# Shaping a nanobody against UPF0301 protein R00917

The target was UPF0301 protein R00917 from *Rhizobium meliloti*.

Target sequence: MAKNVLHTIRERGFLDGQFLIAMPGMFDTNFARTVIFVCAHSEDGAMGFILNRPQRLTFPDVLLHLQLLDPDEAIRLPSATREFQIQAGGPVETGRGFVLHSDDYLSDSSIPVSDDICLTATLDIVRAISRGEGPLKATMLLGYAGWGPGQLEAEITQNGWLTCPAQEELIFSRDLDEKYDRALALMGVSPAMLSTDSGHA

Starting nanobody: QWQLVESGGGLVQAGGSLRLSCTASGFDISGYGMGWYRQTAGNEREWVAFILTSLLKSYADSVKGRFTISRDNAKNTVYLQMNSLKPEDTAVYYCATMNIFLNEKVSWGQGTPVTVSS

Predicted complex (target, then binder):
Amino acid sequence: MAKNVLHTIRERGFLDGQFLIAMPGMFDTNFARTVIFVCAHSEDGAMGFILNRPQRLTFPDVLLHLQLLDPDEAIRLPSATREFQIQAGGPVETGRGFVLHSDDYLSDSSIPVSDDICLTATLDIVRAISRGEGPLKATMLLGYAGWGPGQLEAEITQNGWLTCPAQEELIFSRDLDEKYDRALALMGVSPAMLSTDSGHA
Amino acid sequence: QWQLVESGGGLVQAGGSLRLSCTASGFDISGYGMGWYRQTAGNEREWVAFILTSLLKSYADSVKGRFTISRDNAKNTVYLQMNSLKPEDTAVYYCATMNIFLNEKVSWGQGTPVTVSS
């Protein structure tokens, strides 16, 4: 990793709270046309979540798997609970769940990751959501994207990603298919204006 | 038998530092979130810090900037580096596993006492 890349990143700050928007040349199918929310970034690496990949599991499926719901009870869940959004957050630890959520819900294990946004990966929030006592805004992600030390910085230098400040509305939007184009629109960029590069992790 | 053993406590003057350790046996901490708590006599345990991954950590407001939580999964150990200690940090410190997906157990250690003299 070049010293100039590290110097530039330190001068601009790390990318916590930013979106990464995959450039059209992204050949890794895990990341082609993705929008990623970066929840942690430091000299030790980065971690983020893909916001626009669907997951076929439903929230009742998750509750049954976690033994928080008997099969007979699944049909009686309120619509809002049954329809709680679950997404594919990335290729690392795809069986591990993470909830991005508004900060009106907090527990001992909740981690602030942006202004007014927290990450919780413990059963308490799943139970709270199942009871209608969860945060006002939330989405569950299975798996995450990870970068080693210097890796994200190098990929940005090689034009793998565009970056922009995250917007809460886009994080929690249920319209996954439009997220990529909407993220590009935040920057005033059309897909035709982009050049190719490749990704990572 | 899941066991957590805290160590590293002791007597220290205000402004000093201590490093607490929590070593697990009977299970692998790599799959768990880990937390530090503290308790003074007659009071409920107070949350101090939480670590989910080496990149994802949180702290109580009273310790932010002074305490650092870290983990070494190869040694099955979690650490709490406590700097700029104050008399109000005097407590028994406990580590605990936190619930995550699947049949997670909450487990506590026996605690390690910390006394900060003025």

All structures and changes in binding were predicted by computation, and none was confirmed by measurement.

## The binder's CDR loops

Round 1 made F101V in CDR3 (numbering is sequential along each chain). The starting design had no reliable placement on the target, so Phe101 had no assignable partners. With this replacement, the binder was predicted to bind equally poorly. The start remained the parent, meaning the best design so far.

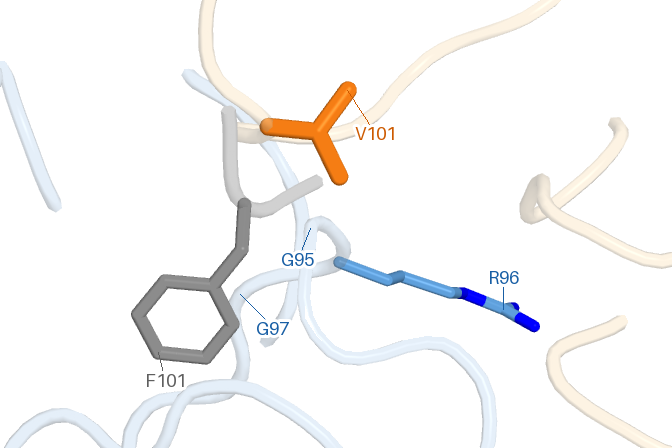
F101V near target Gly95, Arg96 and Gly97, with the old binder overlaid on the new pose, the old side chain gray, the new one orange and target residues blue. These views use one predicted model apiece and draw its polar contacts as dashes; a bond that most other predictions lack is treated as absent in the text.

Round 2 reversed a CDR3 charge with K105D, at a lysine whose contacts were likewise unknown. This left the modelled hold as weak as the parent's, and the placement stayed uncertain.

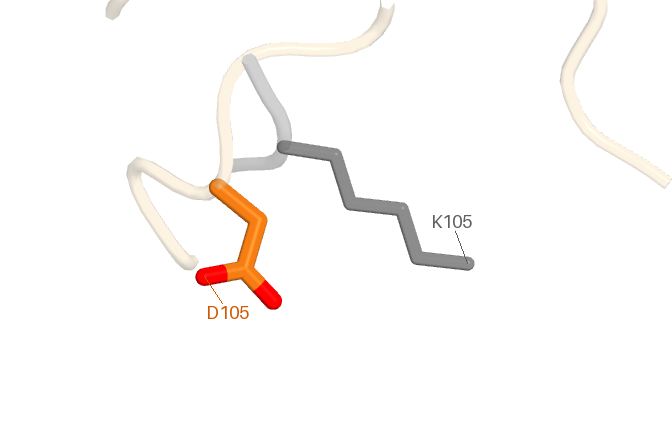
K105D, with no target residue close enough to draw.

Round 3 tried K57T, removing a CDR2 lysine with no defined partners. Predicted affinity showed no departure from the parent's, and no dependable pose emerged.

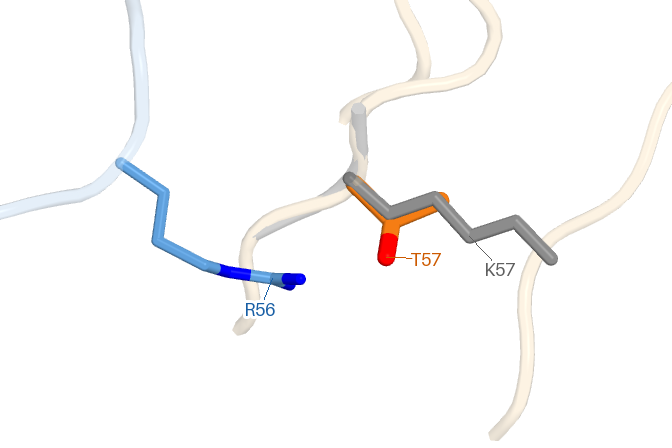
K57T near target Arg56, with the old binder overlaid on the new pose.

Round 4 put an aromatic ring into the unplaced CDR3 with N99Y. Introducing it left the computed affinity just as poor, with no trustworthy contacts to interpret.

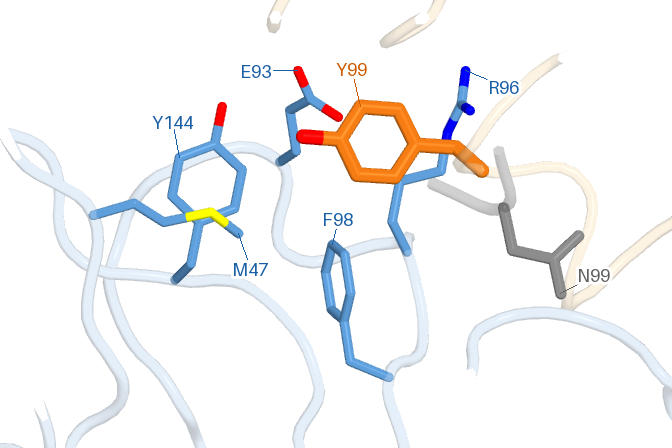
N99Y near target Met47, Glu93, Arg96, Phe98 and Tyr144, with the old binder overlaid on the new pose.

Round 5 combined L55H/I100F in CDR2 and CDR3, where neither old residue had established contacts. The variant was expected to bind as weakly as the parent. Its position was still unresolved, and none of the replacements so far was kept.

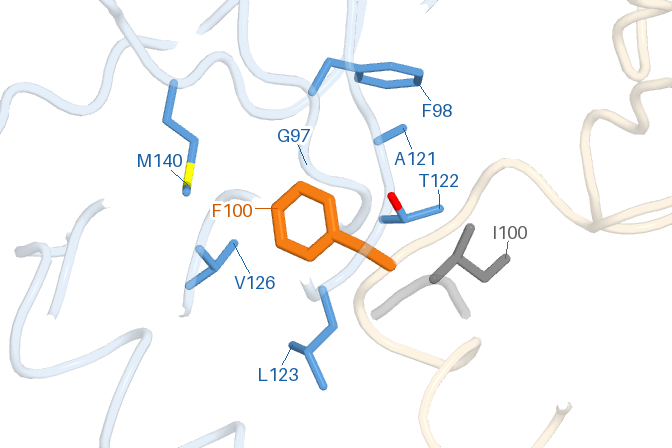
I100F among target residues including Gly97, Ala121, Val126 and Met140.

Round 6 changed all three loops of the still unplaced parent with Y32L/G33N/L52I/F101V. Predicted binding was far better, and this design became the parent.

A defined pose now appeared. Binder Asn33 hydrogen-bonded to target Arg96 and the Ala121 backbone. Binder Ile52 bonded through its backbone to target Arg96 and lay against Phe98, Ile111 and Ala121. Binder Leu32 only grazed target Arg96, as binder Val101 did target Leu66 and Gly95. Asparagine offers side-chain hydrogen bonds that glycine cannot, and isoleucine suits a nonpolar patch, so both may have helped. No single replacement could be credited, although round 1 showed that F101V alone was insufficient.

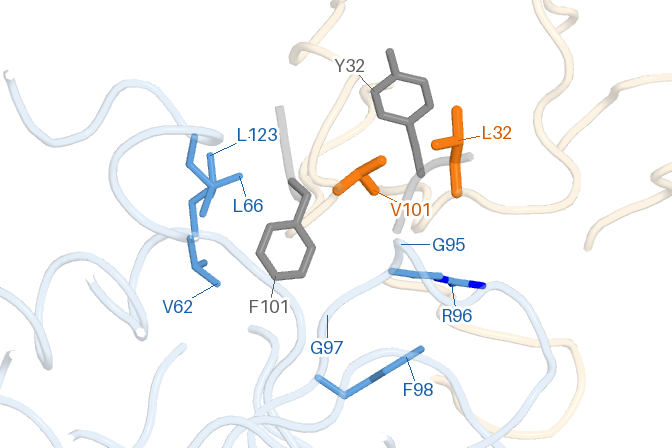
F101V and Y32L with target residues including Leu66, Gly95, Arg96 and Phe98.

## The interface around target Ala121 to Leu123

Round 7 made S30K/L55E/I100T/L102H. In the parent, Ser30 brushed target Glu93 and Arg96, and Leu55 rested on target Ala40 and Asp44 to Ala46. Binder Ile100 contacted target Gly97, Ala121 to Leu123 and Val126, with a backbone bond to Gly97. Binder Leu102 met target Val62, His65 and Gly95, with a backbone bond to Gly95.

With these replacements, the binder was predicted to bind far worse, and the parent stayed. The pose became uncertain. Making several hydrophobic contact residues polar at once may have been responsible, but their effects could not be separated.

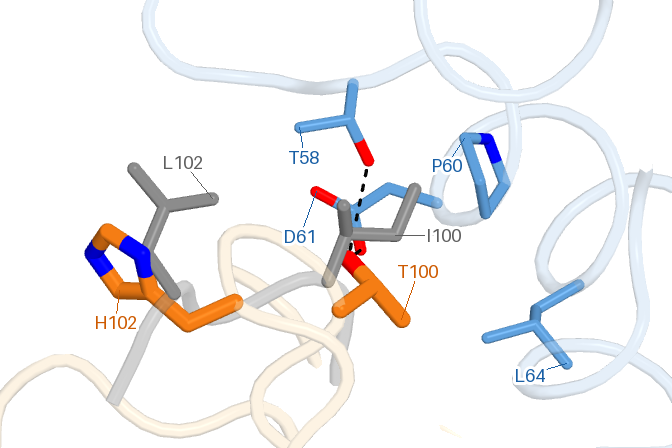
I100T and L102H near target Thr58, Pro60, Asp61 and Leu64, with the old binder overlaid on the new pose.

Round 8 made S58G/I100N. Binder Ser58 had leaned on target Ile111, while binder Ile100 held the contacts just described. The pair left the modelled hold far tighter and was carried forward.

The pose shifted. Gly58 had no lasting contact, and Asn100 only skimmed target Ala121 to Leu123. Binder Phe50 moved from target Thr122 to Ile111, which binder Ile52 released. Binder Leu56 exchanged target Ala40 for Cys39 and Leu119. Since both edited positions lost contact, the gain probably came from a better overall seating of the binder.

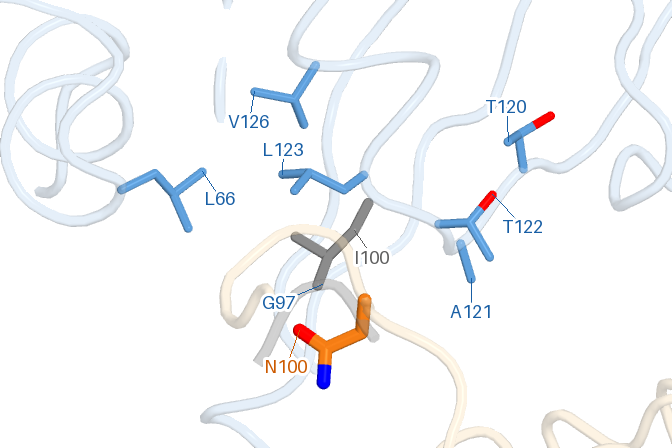
I100N with target residues including Gly97, Ala121, Thr122 and Leu123.

Round 9 made S54E/N99S. Binder Ser54 had no persistent partner, whereas binder Asn99 lay against target Leu123 and hydrogen-bonded to its backbone. Predicted affinity showed little departure from that of the parent, which was retained. Glu54 also stayed free, Ser99 preserved both interactions, and binder Leu56 traded target Cys39 for Ala40. Another small polar residue could apparently serve at position 99.

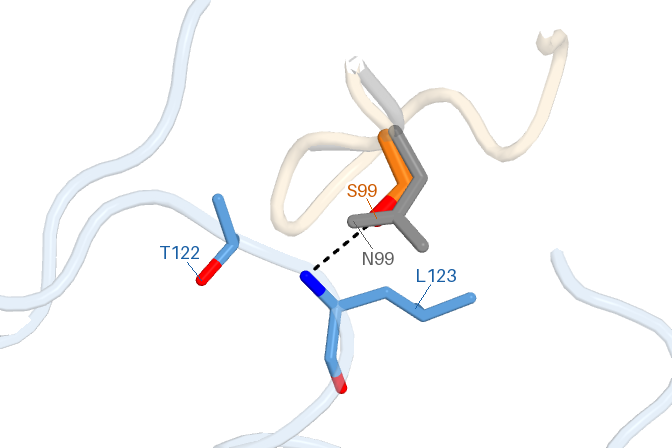
N99S beside target Thr122 and Leu123.

Round 10 made N100D, where the asparagine lightly touched target Ala121 to Leu123. Introducing it increased the computed affinity, giving a new parent. Asp100 kept the same faint contacts, while Trp47 in the binder's framework gained a hydrogen bond to target Asp108. The benefit belonged to this replacement, but its local contacts did not explain it, and the effect may have been indirect.

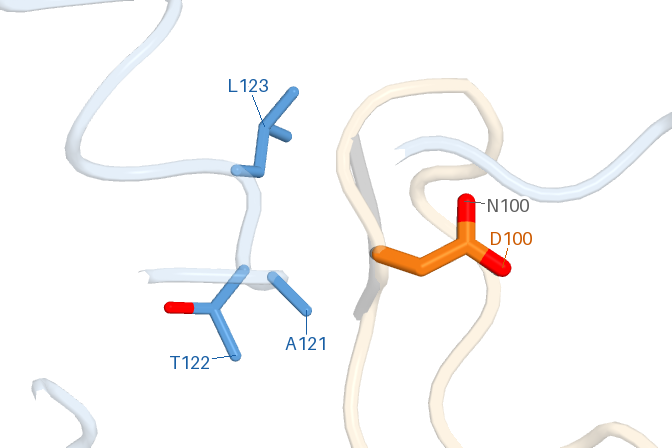
N100D beside target Ala121, Thr122 and Leu123.

## The CDR2 contact with target Ser109 and Ile111

Round 11 added a hydroxyl with F50Y, on a ring that rested against target Ser109 and Ile111. The variant was expected to bind less strongly than the parent and was dropped.

Tyr50 kept both contacts and hydrogen-bonded to the target Ser109 backbone. Binder Ile52 and Leu102 picked up target Ile111 and Leu142, respectively, but binder Trp47 lost its bond to target Asp108. Perhaps the new bond did not repay the cost of stripping water from the hydroxyl and accommodating it.

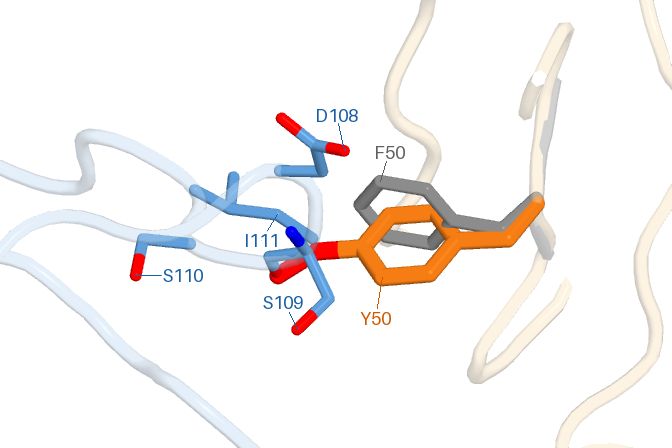
F50Y beside target Asp108, Ser109, Ser110 and Ile111.

## CDR1 and CDR3 around target Arg96 and the helices

Round 12 made S30R/L32Q/I52Q/E104W. Binder Ile52 had contacted target Phe98 and Ala121, with a backbone bond to Arg96. The other binder residues made glancing contacts: Ser30 with target Glu93, Leu32 with target Arg96, and Glu104 with target Leu66, Leu123 and Arg127.

Predicted binding was far worse than that of the parent, which stayed. No reliable pose remained. A polar glutamine at the nonpolar contact of position 52 was a plausible cause, though it was never tested alone.

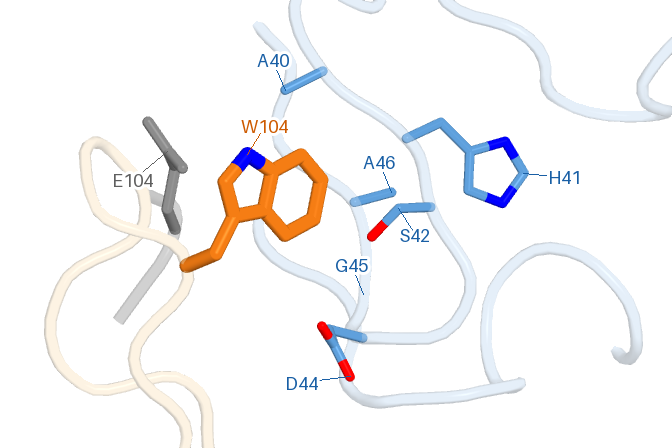
E104W near target Ala40 to Ser42 and Asp44 to Ala46, with the old binder overlaid on the new pose.

Round 13 made G31K/L102Y. The backbone of binder Gly31 had bonded to target Glu93 and Arg96. Binder Leu102 sat against target Val62 and bonded through its backbone to His65. With both replacements, the binder was predicted to bind far worse, so neither was kept.

Lys31 retained the Arg96 bond but touched Glu93 without bonding. Tyr102 kept the leucine's interactions and added packing against target Leu57 and His65. Among other shifts, binder Leu56 left target Leu119 for Ala40. The larger side chains may have strained the fit, but the contacts did not clearly explain so large a decline.

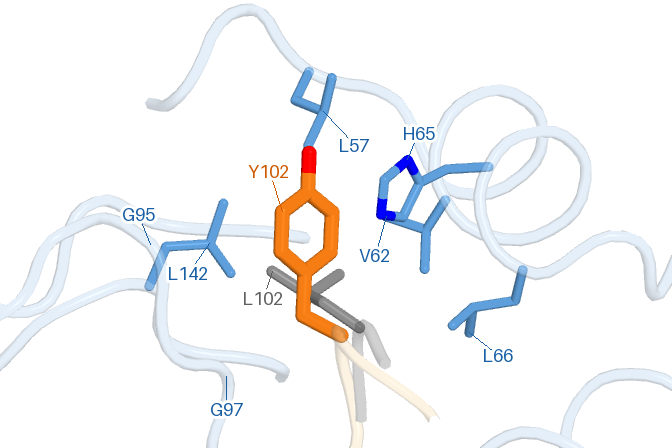
L102Y among target residues including Leu57, Val62, His65 and Leu142.

Round 14 made G31E alone, at the same glycine bonded to target Glu93 and Arg96. This left the modelled hold about as it was, and the parent stayed.

Glu31 kept the Arg96 bond but lost the one to Glu93, whose negative charge now lay near its own. Binder Trp47 lost its bond to target Asp108, and binder Leu56 lost target Leu119. These changes seemed tolerable, suggesting that losing glycine did not by itself explain round 13.

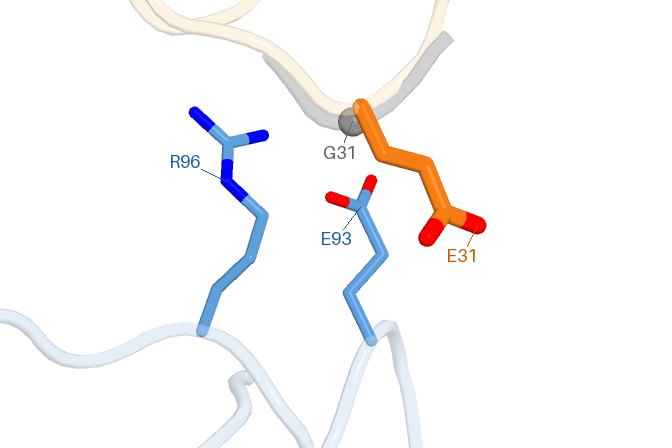
G31E beside target Glu93 and Arg96.

Round 15 made L32Q/K57W/N99L/V101I. Binder Leu32 and Lys57 had grazed target Arg96 and Ile111, respectively, and binder Asn99 bonded to the target Leu123 backbone. Binder Val101 by now nestled against target Gly97, Ala121, Val126 and Met140, much of the surface that binder Ile100 once covered. Predicted affinity showed a large decline from the parent, and the set was discarded.

Gln32 and Trp57 remained marginal. Leu99 still touched target Leu123 but bonded backbone to backbone, and Ile101 also reached target Phe98. Despite added packing elsewhere, binder Gly31 and Trp47 lost their bonds to target Arg96 and Asp108, respectively. Crowding at 101 or lost polarity at 99 may have contributed, but neither was isolated.

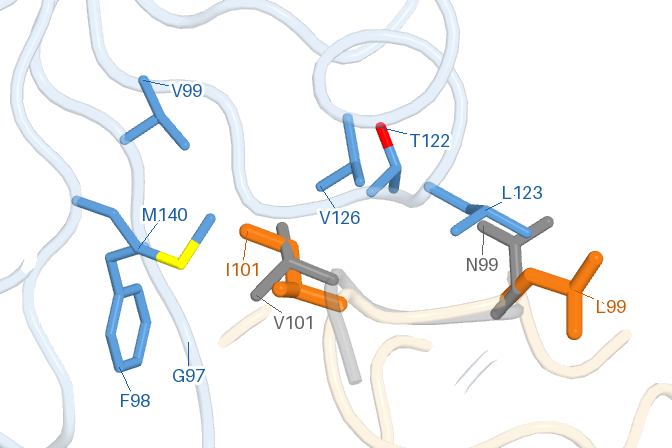
V101I and N99L with target residues including Phe98, Leu123, Val126 and Met140.

Round 16 made N99H, again replacing the asparagine that lay against target Leu123 and bonded to its backbone. Introducing it slightly decreased the computed affinity, so the parent stayed. His99 kept both interactions and reached target Thr122, while binder Trp47 lost its bond to target Asp108. Round 14 had tolerated that loss, so the ring's bulk may also have mattered.

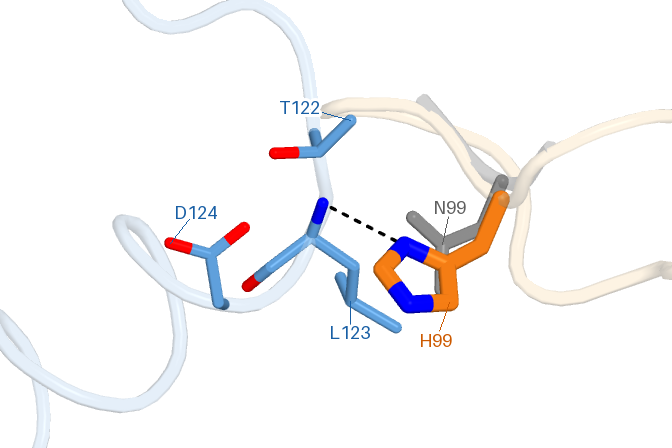
N99H beside target Thr122, Leu123 and Asp124.

## The whole interface

The best design came from round 10 and carried Y32L/G33N/L52I/S58G/I100D/F101V. It was predicted to bind far better than the start, through a confidently modelled interface.

Final sequence: QWQLVESGGGLVQAGGSLRLSCTASGFDISGLNMGWYRQTAGNEREWVAFIITSLLKGYADSVKGRFTISRDNAKNTVYLQMNSLKPEDTAVYYCATMNDVLNEKVSWGQGTPVTVSS

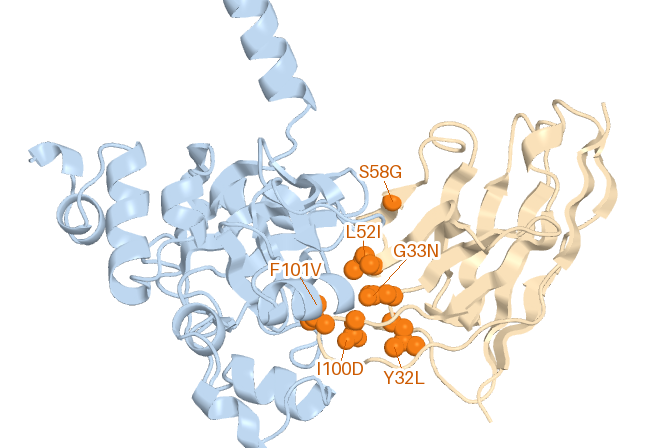
The final complex, with the target pale blue, the binder pale orange and side chains that differ from the start as orange spheres.

The predictions favored hydrophobic side chains in CDR2 and CDR3. Binder Phe50, Ile52 and Leu56 together covered target Cys39, Met47, Phe98, Ile111, Leu119 and Ala121, with binder Leu55 on target Asp44 to Ala46. Binder Val101 fitted beside target Val126 and Met140, and binder Leu102 met target Val62.

They also favored compact polar residues: binder Asn33 for target Arg96 and the Ala121 backbone, and asparagine or serine at 99 for the target Leu123 backbone. Aspartate was preferred to asparagine at 100, alongside glycine at 58. Binder position 31 bonded through its backbone and tolerated glutamate.

The predictions argued against tyrosine at 50 and, mildly, histidine at 99. With less certainty, because the replacements came in groups, they discouraged polar residues at 52, 55 and 102, and extra bulk at 101 and 102, even where it added contacts.